# Mutations in an antibody Fv designed against a Sphingomonadales fibrillin

The target, fibrillin from Sphingomonadales: MADVAALKVELISVASQTDNGFEAGGAAVDRIKVLSAALESANPTPDPAQQAEMLRGRWQLLYSSFGLERETTLARLSFNVLPKIGVRVNSVWQEVQPERALYDNIVECEEGPVIVEGRYAAQSGSRLGVEFYRAFSVLGMDHYDGAIDNGKIPSLHSDVTFLDRDFRLNRGGFGNLYVLQLIDRSPSVWSRDL

The starting antibody Fv: VH: EVQLLESGGGLVQPGGSLRLSCAASGFNFDNYFMAWVRQAPGKGLEWVSRISAHDDKKHYADSVKGRFTISRDNSKNTLYLQMNSLRAEDTAVYYCAGFGYVFVKKKGKKKKVLVGHWGQGTLVTVSS VL: DIQMTQSPSSLSASVGDRVTITCRASQSVYKYLAWYQQKPGKAPKLLIYKASTLQTGVPSRFSGSGSGTEFSLTISGLQPDDFATYYCQQYYSKRWTFGQGTKVEIK

The two are predicted to dock like this:
């Protein structure tokens, strides 16, 4: 408990040096595992999935334990509903809007963004059930969009395992770790009519 | 050298039809998003229609929807605009525009850069 | 449709001046805004896309800034070749819209 702030600072530093995980060496991966486990055991926020105001905002992904692919396609980023067009990933962020139950993943690529739109609900004190329903991209000046049929993908969840006012850890269905840092809580300027 | 060349403009009576063509050369037409933009005499630019590079989706301005049809023939490197039920307010210079990514090399790495090309325009006059 | 409003409608400036044209969107277009230059009797020319990224071959005296609903095109050190009408255009929506244009006249 006494070292939560120090553990958090170190995890942010190590995760940030991995370039979203693209450049994570084995030592960095091992250290992230140790630091994240220590922070999760000292989570200061009870029932974090139910803390709407703390979850609100835009969150920068610092690290994903599944290796992100620097060179990939719109199809791979979108549950195959967008065309197989090559893109280069720069960063990933997430927007959570509790008042609308929205949970969007935004992949910023050199060619343009890929937005995977989702809804969420708290299924327990720690678990968010997530349902993605659409993906779209503005690639150059071209637009692509596709509806995601949730009957054809597995049910998704994201466990909020650490939460404070500007930092959180989430774990997905296979224990995938996501390290996220708050960008801001200002109102969304993102429109869903693309 | 990149070139977009419009043709098929002219004088037509209200209610008539015209088909515009835009011949492309000097680039990989198949990978380009294509659009028609018009400009009435003395007026600003108005988007008319667009067709995606990598799917069959087409979009139209409300002012032309149901009357105009955009299409492309990649084997001929040509974009088309079929204009039916023409009205006086359709009088304009019609520009063909194409947008796509090209690779450039910077310090040994490939980088995609967006480029945009425009034709010289073709005049359509709708008058009795 | 997303309305794009440019200001001013026209301006006069001297060679060497710094001029700024603004463009306001009726709703957020994030950074998906382009700027075009059009000289009399010629087709438009793409200057800037993604609000601030210069097209290949565009002189560095042109710059773009802004996001959301407020955008600017700045010409630092105006040249005689910059006499033209400038248009902003959002491509955030599938249904493109242009600003009404800003005519730049050199004194």
């Amino acid at each position: 408990m006494a070292d939560v702030a120090a553990l958090k600072v170190e995890l942010i530093s190590v995760a940030s040096q991995t370039d979203n995980g693209f450049e994570a060496g084995g030592a960095a991966v091992d250290r992230i595992k140790v630091l994240s486990a220590a922070l999760e055991s000292a989570n200061p926020t009870p029932d974090p999935a139910q803390q709407a105001e703390m979850l609100r905002g835009r969150w920068q992904l610092l690290y994903s334990s599944f290796g992100l692919e620097r060179e990939t396609t719109l199809a791979r980023l979108s549950f195959n509903v967008l065309p197989k067009i090559g893109v280069r990933v720069n960063s990933v962020w997430q927007e959570v809007q509790p008042e609308r139950a929205l949970y969007d993943n935004i992949v910023e690529c050199e060619e343009g963004p890929v937005i995977v739109e989702g809804r969420y609900a708290a299924q327990s004190g720690s678990r968010l059930g997530v349902e993605f329903y659409r993906a779209f991209s503005v690639l150059g000046m071209d637009h692509y969009d596709g509806a995601i049929d949730n009957g054809k993908i597995p049910s998704l969840h994201s466990d909020v395992t650490f939460l404070d006012r500007d930092f959180r850890l989430n774990r997905g269905g296979f224990g995938n770790l996501y390290v996220l840092q708050l960008i801001d809580r200002s109102p969304s300027v993102w429109s869903r009519d693309l | 050298e990149v070139q977009l060349l419009e043709s098929g403009g002219g004088l037509v009576q209200p209610g008539g039809s015209l088909r515009l063509s835009c011949a492309a050369s000097g680039f990989n037409f198949d990978n380009y998003f294509m659009a028609w933009v018009r400009q009435a005499p003395g007026k600003g630019l108005e988007w008319v229609s667009r067709i995606s590079a990598h799917d069959d989706k087409k979009h139209y301005a409300d002012s032309v929807k149901g009357r105009f049809t955009i299409s492309r023939d990649n084997s001929k490197n040509t974009l088309y605009l079929q204009m039916n039920s023409l009205r006086a307010e359709d009088t304009a210079v019609y520009y063909c525009a194409g947008f796509g990514y090209v690779f450039v090399k910077k310090k040994g790495k490939k980088k995609k850069v967006l480029v945009g090309h425009w034709g010289q325009g073709t005049l359509v006059t709708v008058s009795s | 449709d997303i309305q794009m409003t440019q200001s001013p409608s026209s301006l006069s400036a001297s060679v060497g001046d710094r001029v700024t044209i603004t463009c306001r969107a009726s709703q957020s277009v994030y950074k998906y805004l382009a700027w075009y230059q059009q000289k009399p009797g010629k087709a438009p020319k793409l200057l800037i896309y993604k609000a601030s990224t210069l097209q290949t071959g565009v002189p560095s005296r042109f710059s773009g800034s802004g996001s959301g609903t407020e955008f600017s095109l700045t010409i630092s050190g105006l040249q005689p070749d910059d006499f033209a009408t400038y248009y902003c255009q959002q491509y955030y929506s599938k249904r493109w819209t242009f600003g009404q244009g800003t005519k730049v006249e050199i004194k």

The site is made of target strands and loops. The stretch from Val138 to Asp145 meets both antibody chains, flanked by an acidic patch (Glu108, Glu110, Glu111) and a loop carrying Val189, Trp190 and Ser191. Antibody residues are marked heavy or light and numbered sequentially along each chain; unmarked residues belong to the target. All structures and binding outcomes here are computed, and none comes from an experiment. Each variant is compared with the parent sequence, the best design up to that point.

## Glutamine in place of light Tyr91

With glutamine in place of light Tyr91, in CDR-L3, predicted affinity is far lower. The tyrosine rests against Val138 and Met141 while its backbone hydrogen-bonds to His143. The variant cannot be placed reliably on the target, so its contacts are unknown, but a polar amide is probably a poor substitute for a ring on this hydrophobic surface.

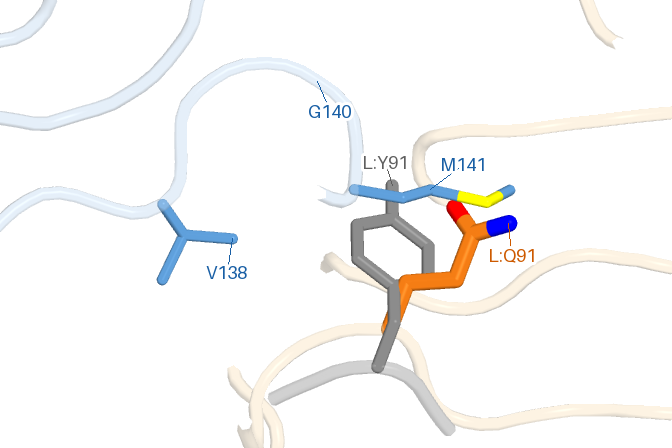
Glutamine (orange) in place of light Tyr91 (gray), with the variant laid onto the parent's pose and target Val138, Gly140 and Met141 in blue. These views use one predicted model apiece and draw its polar contacts as dashes; the text counts only contacts that most of the models share.

## Serine in place of light Tyr30, glutamate in place of light Lys94

This pair of mutations greatly reduces predicted binding. In CDR-L1, the tyrosine covers Val189 and Trp190, whereas serine only grazes Val189. In CDR-L3, glutamate still touches His143 but replaces the lysine's salt bridge to Asp145 with a like charge, and heavy Lys57 loses its own bridge to that aspartate. Lost packing, repulsion or both could be responsible.

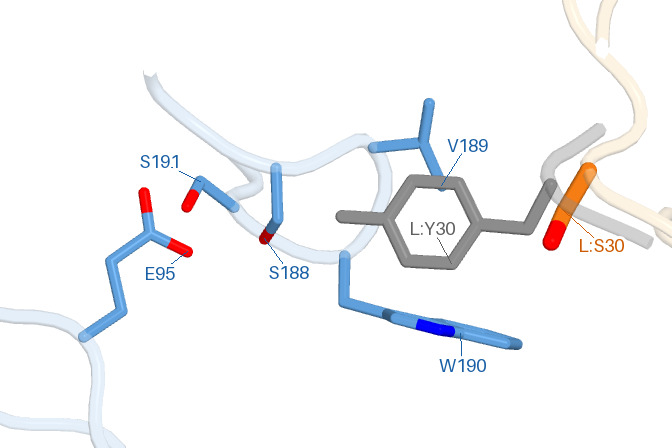
Serine in place of light Tyr30, near target Val189, Trp190 and Ser191.

## Leucine in place of heavy Phe33

Leucine at this CDR-H1 position ranks higher and enters the parent sequence. Phenylalanine contacts Met141 and Asp142, leucine only Asp142. Elsewhere, heavy His54 gains Pro83, while several light-chain contacts disappear, including the salt bridge from light Lys31 to Glu108. These changes do not readily explain the gain.

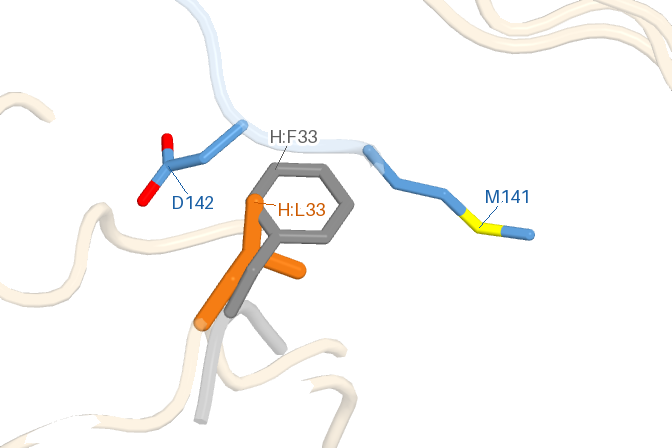
Leucine in place of heavy Phe33, beside target Met141 and Asp142.

## Leucine in place of heavy Tyr101, valine in place of light Tyr92

Predicted binding is essentially unchanged by these two mutations, and the parent sequence stands. In CDR-H3, leucine gives up the tyrosine's hydrogen bonds to the backbone of Glu111 and Gly140, but still lies against both and adds Leu139. Valine preserves light Tyr92's contact with Leu194 and its backbone hydrogen bond to His143. Both mutations may be neutral, or their effects may cancel.

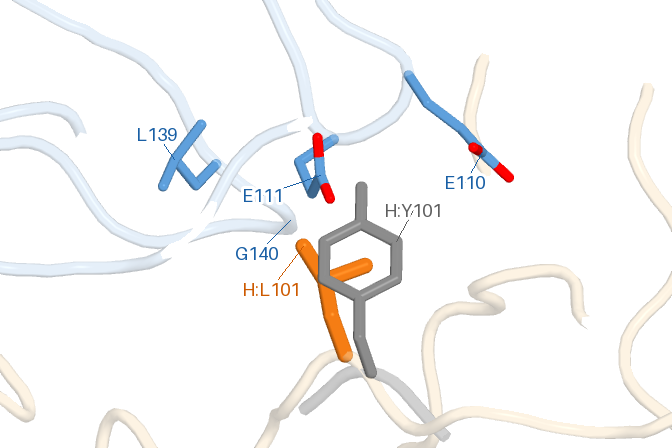
Leucine in place of heavy Tyr101, with target Glu110, Glu111, Leu139 and Gly140.

## Leucine in place of heavy Tyr101, asparagine in place of light Lys31

This variant is predicted to bind more tightly, and both mutations are carried forward. Leucine again trades hydrogen bonds for a nonpolar contact with Leu139. Neither lysine nor asparagine at light position 31, in CDR-L1, touches the target consistently, and the neighbouring light Tyr32 loses Pro113. Hydrophobic packing by the leucine may help, but the credit cannot be assigned to either mutation.

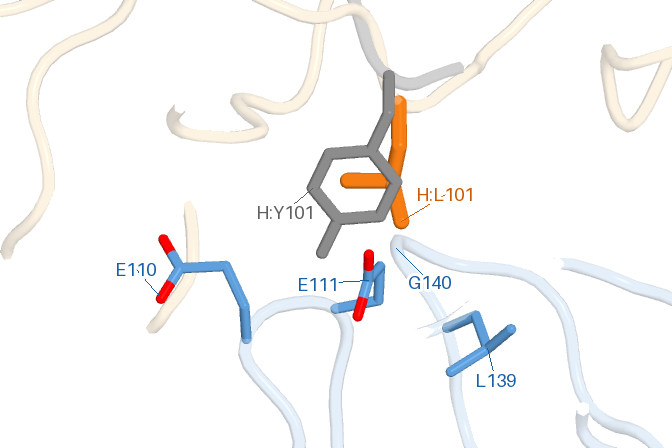
Leucine in place of heavy Tyr101, among target Glu110, Glu111, Leu139 and Gly140.

## Isoleucine in place of heavy Ala53

Predicted affinity is lower with isoleucine at this CDR-H2 position. The backbone hydrogen bond to Asp142 survives, and heavy Arg50 gains a bond to His143, but heavy Lys57 loses its hydrogen bond and salt bridge to Asp145. The branched side chain finds no new partner and may displace the loop.

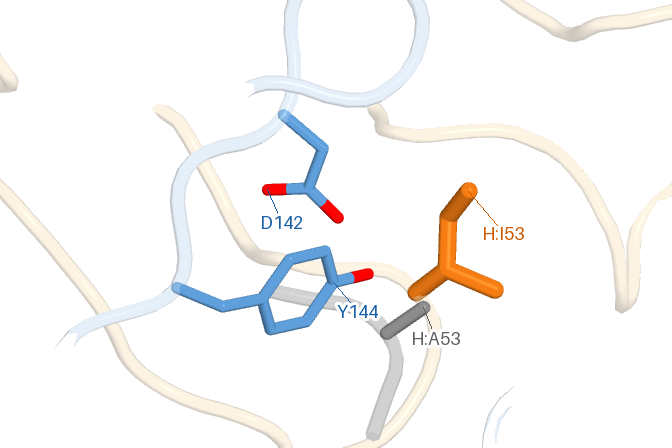
Isoleucine in place of heavy Ala53, near target Asp142 and Tyr144.

## Glycine in place of heavy Arg50, tryptophan in place of heavy Leu101

By the model, this double variant is much less likely to bind. Glycine removes a CDR-H2 salt bridge to Asp142 and makes no lasting contact, while tryptophan touches Glu111, Leu139 and Gly140 just as leucine does. Losing the arginine is the more visible change, although the bulky indole could also contribute.

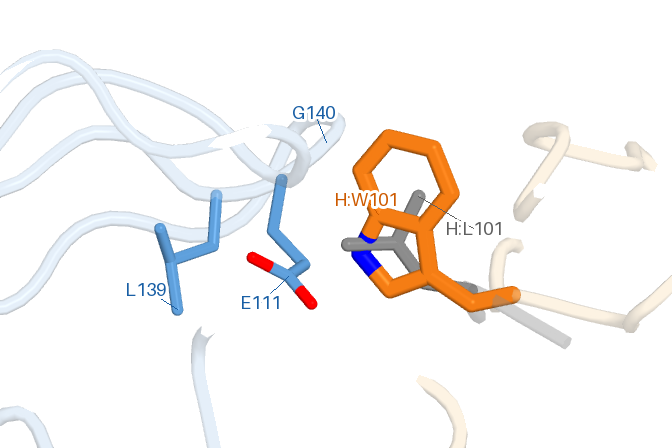
Tryptophan in place of heavy Leu101, with target Glu111, Leu139 and Gly140.

## Phenylalanine in place of heavy Leu33

Restoring the original phenylalanine reduces predicted binding, so leucine stays. The ring regains Met141 while keeping Asp142, which shows that an additional contact need not be an advantage. The preference for leucine now holds in two sequence backgrounds.

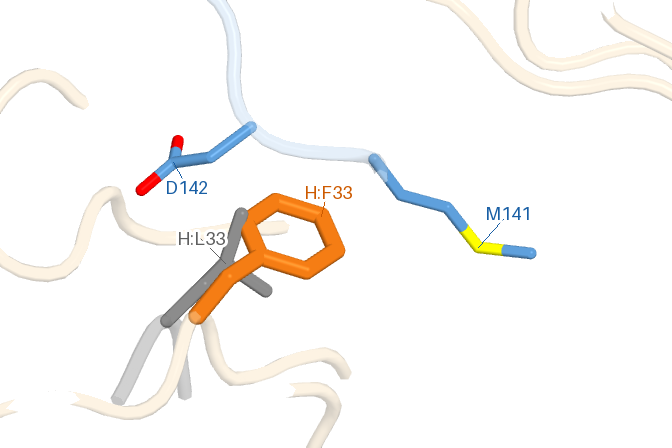
Phenylalanine in place of heavy Leu33, beside target Met141 and Asp142.

## Valine in place of light Tyr30

The valine variant ranks about level with the parent sequence and is not retained. Tyrosine lies against Val189 and Trp190 and hydrogen-bonds to the backbone of Val189 and Ser191; valine merely brushes Val189. The ring thus seems dispensable, which casts suspicion on light Glu94 in the earlier pair, though serine need not behave like valine.

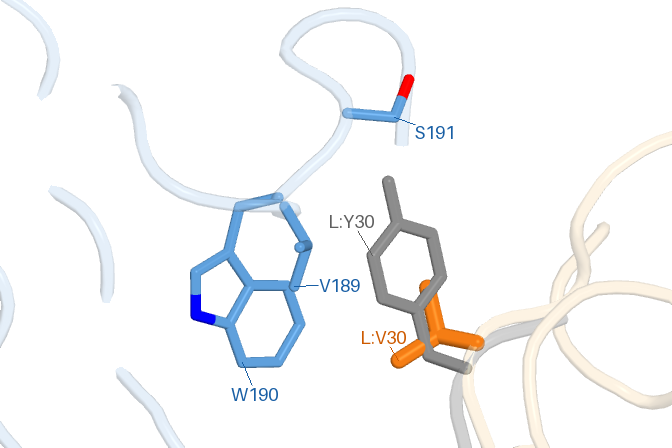
Valine in place of light Tyr30, near target Val189, Trp190 and Ser191.

## Leucine in place of light Tyr32

Predicted binding is improved by this CDR-L1 mutation, which joins the parent sequence. Where tyrosine touches only Val138, leucine reaches Pro113 as well, plausibly fitting this nonpolar patch better. The heavy chain also adjusts: heavy Arg50 gains a hydrogen bond to His143, and heavy His54 bonds to Asp142 and the His143 backbone while leaving Pro83 and Ile85. Some of the benefit may therefore be indirect.

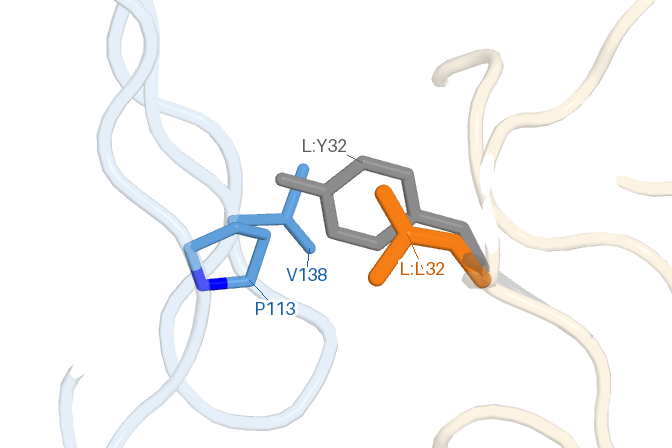
Leucine in place of light Tyr32, with the old binder laid onto the new pose beside target Pro113 and Val138.

## Isoleucine in place of heavy Leu33

Isoleucine leaves predicted affinity about the same, and leucine is kept. It maintains the Asp142 contact and adds Met141, as phenylalanine does. Touching Met141 is therefore unlikely to be phenylalanine's drawback; the size or shape of its ring is a better candidate.

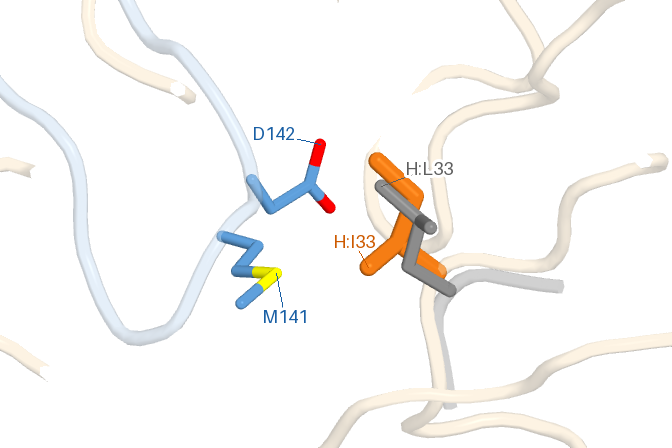
Isoleucine in place of heavy Leu33, beside target Met141 and Asp142.

## Methionine in place of heavy Phe99

This CDR-H3 mutation makes little difference to predicted binding and is not adopted. Both side chains lie against Met141, suggesting that a flexible hydrophobic group serves as well here as an aromatic one.

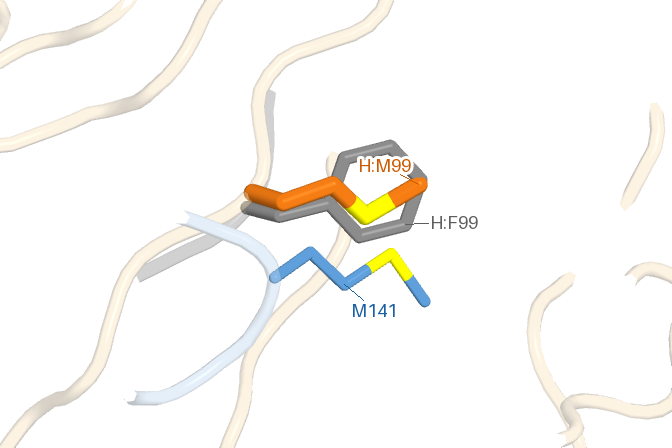
Methionine in place of heavy Phe99, next to target Met141.

## Glutamine in place of light Lys94

With glutamine, the variant ranks alongside the parent sequence, which stays as it is. Both residues contact His143, and the lysine in this background no longer bridges to Asp145. A positive charge appears unnecessary here, although a negative one may still be harmful.

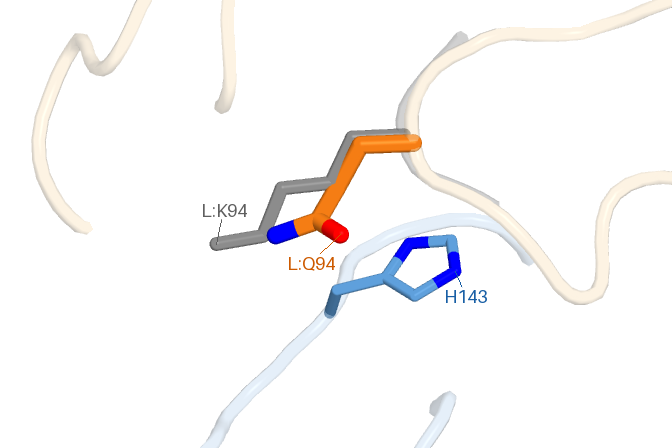
Glutamine in place of light Lys94, next to target His143.

## Aspartate in place of heavy Ser52

Predicted affinity holds roughly steady with aspartate in CDR-H2, and serine is retained. The serine's hydrogen bond to Asp142 gives way to a close pair of like charges. Asp142 also loses its salt bridge with heavy Arg50 and hydrogen bonds from heavy Ala53 and heavy His54. The contacts do not explain this tolerance, which cautions against blaming the glycine and tryptophan variant's result on the salt bridge alone.

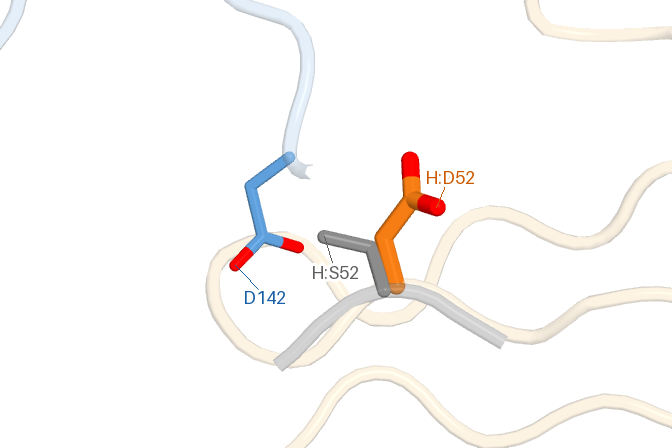
Aspartate in place of heavy Ser52, next to target Asp142.

## The resulting design and what the predictions favor

The best design overall: VH: EVQLLESGGGLVQPGGSLRLSCAASGFNFDNYLMAWVRQAPGKGLEWVSRISAHDDKKHYADSVKGRFTISRDNSKNTLYLQMNSLRAEDTAVYYCAGFGLVFVKKKGKKKKVLVGHWGQGTLVTVSS VL: DIQMTQSPSSLSASVGDRVTITCRASQSVYNLLAWYQQKPGKAPKLLIYKASTLQTGVPSRFSGSGSGTEFSLTISGLQPDDFATYYCQQYYSKRWTFGQGTKVEIK

It carries leucine in place of heavy Phe33, heavy Tyr101 and light Tyr32, and asparagine in place of light Lys31. It ranks far higher than the starting Fv, and its interface is modelled with confidence.

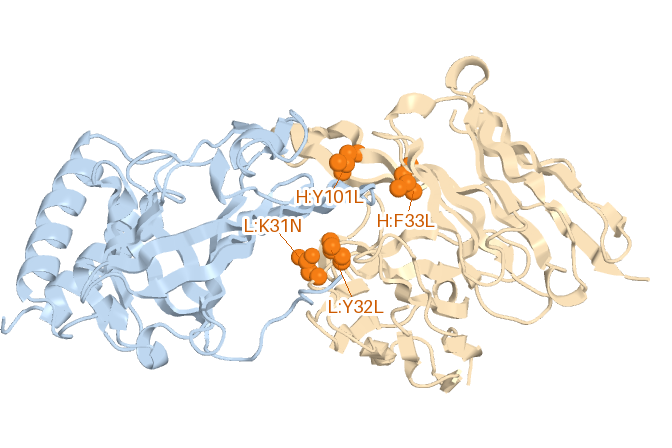
The final complex, with the target pale blue, the binder pale orange and the mutated side chains as orange spheres.

The modelled interface centres on Val138 through His143. Light Tyr91, light Trp96, heavy Phe99 and heavy Leu114 surround Met141, while CDR-H2 supplies polar partners for Asp142 and His143. The predictions favor keeping the ring of light Tyr91 and placing medium-sized aliphatic side chains nearby: leucine or isoleucine at heavy position 33, and leucine at light position 32 against Pro113 and Val138. With less certainty, since neither is tested alone, they favor leucine at heavy position 101 and arginine at heavy position 50.

There is latitude for valine at light position 30, glutamine at light position 94, methionine at heavy position 99 and aspartate at heavy position 52. The predictions argue against glutamine at light position 91, phenylalanine at heavy position 33 and branched bulk at heavy position 53. They also disfavor removing heavy Arg50 while enlarging heavy Leu101, and pairing serine at light position 30 with an acid facing Asp145.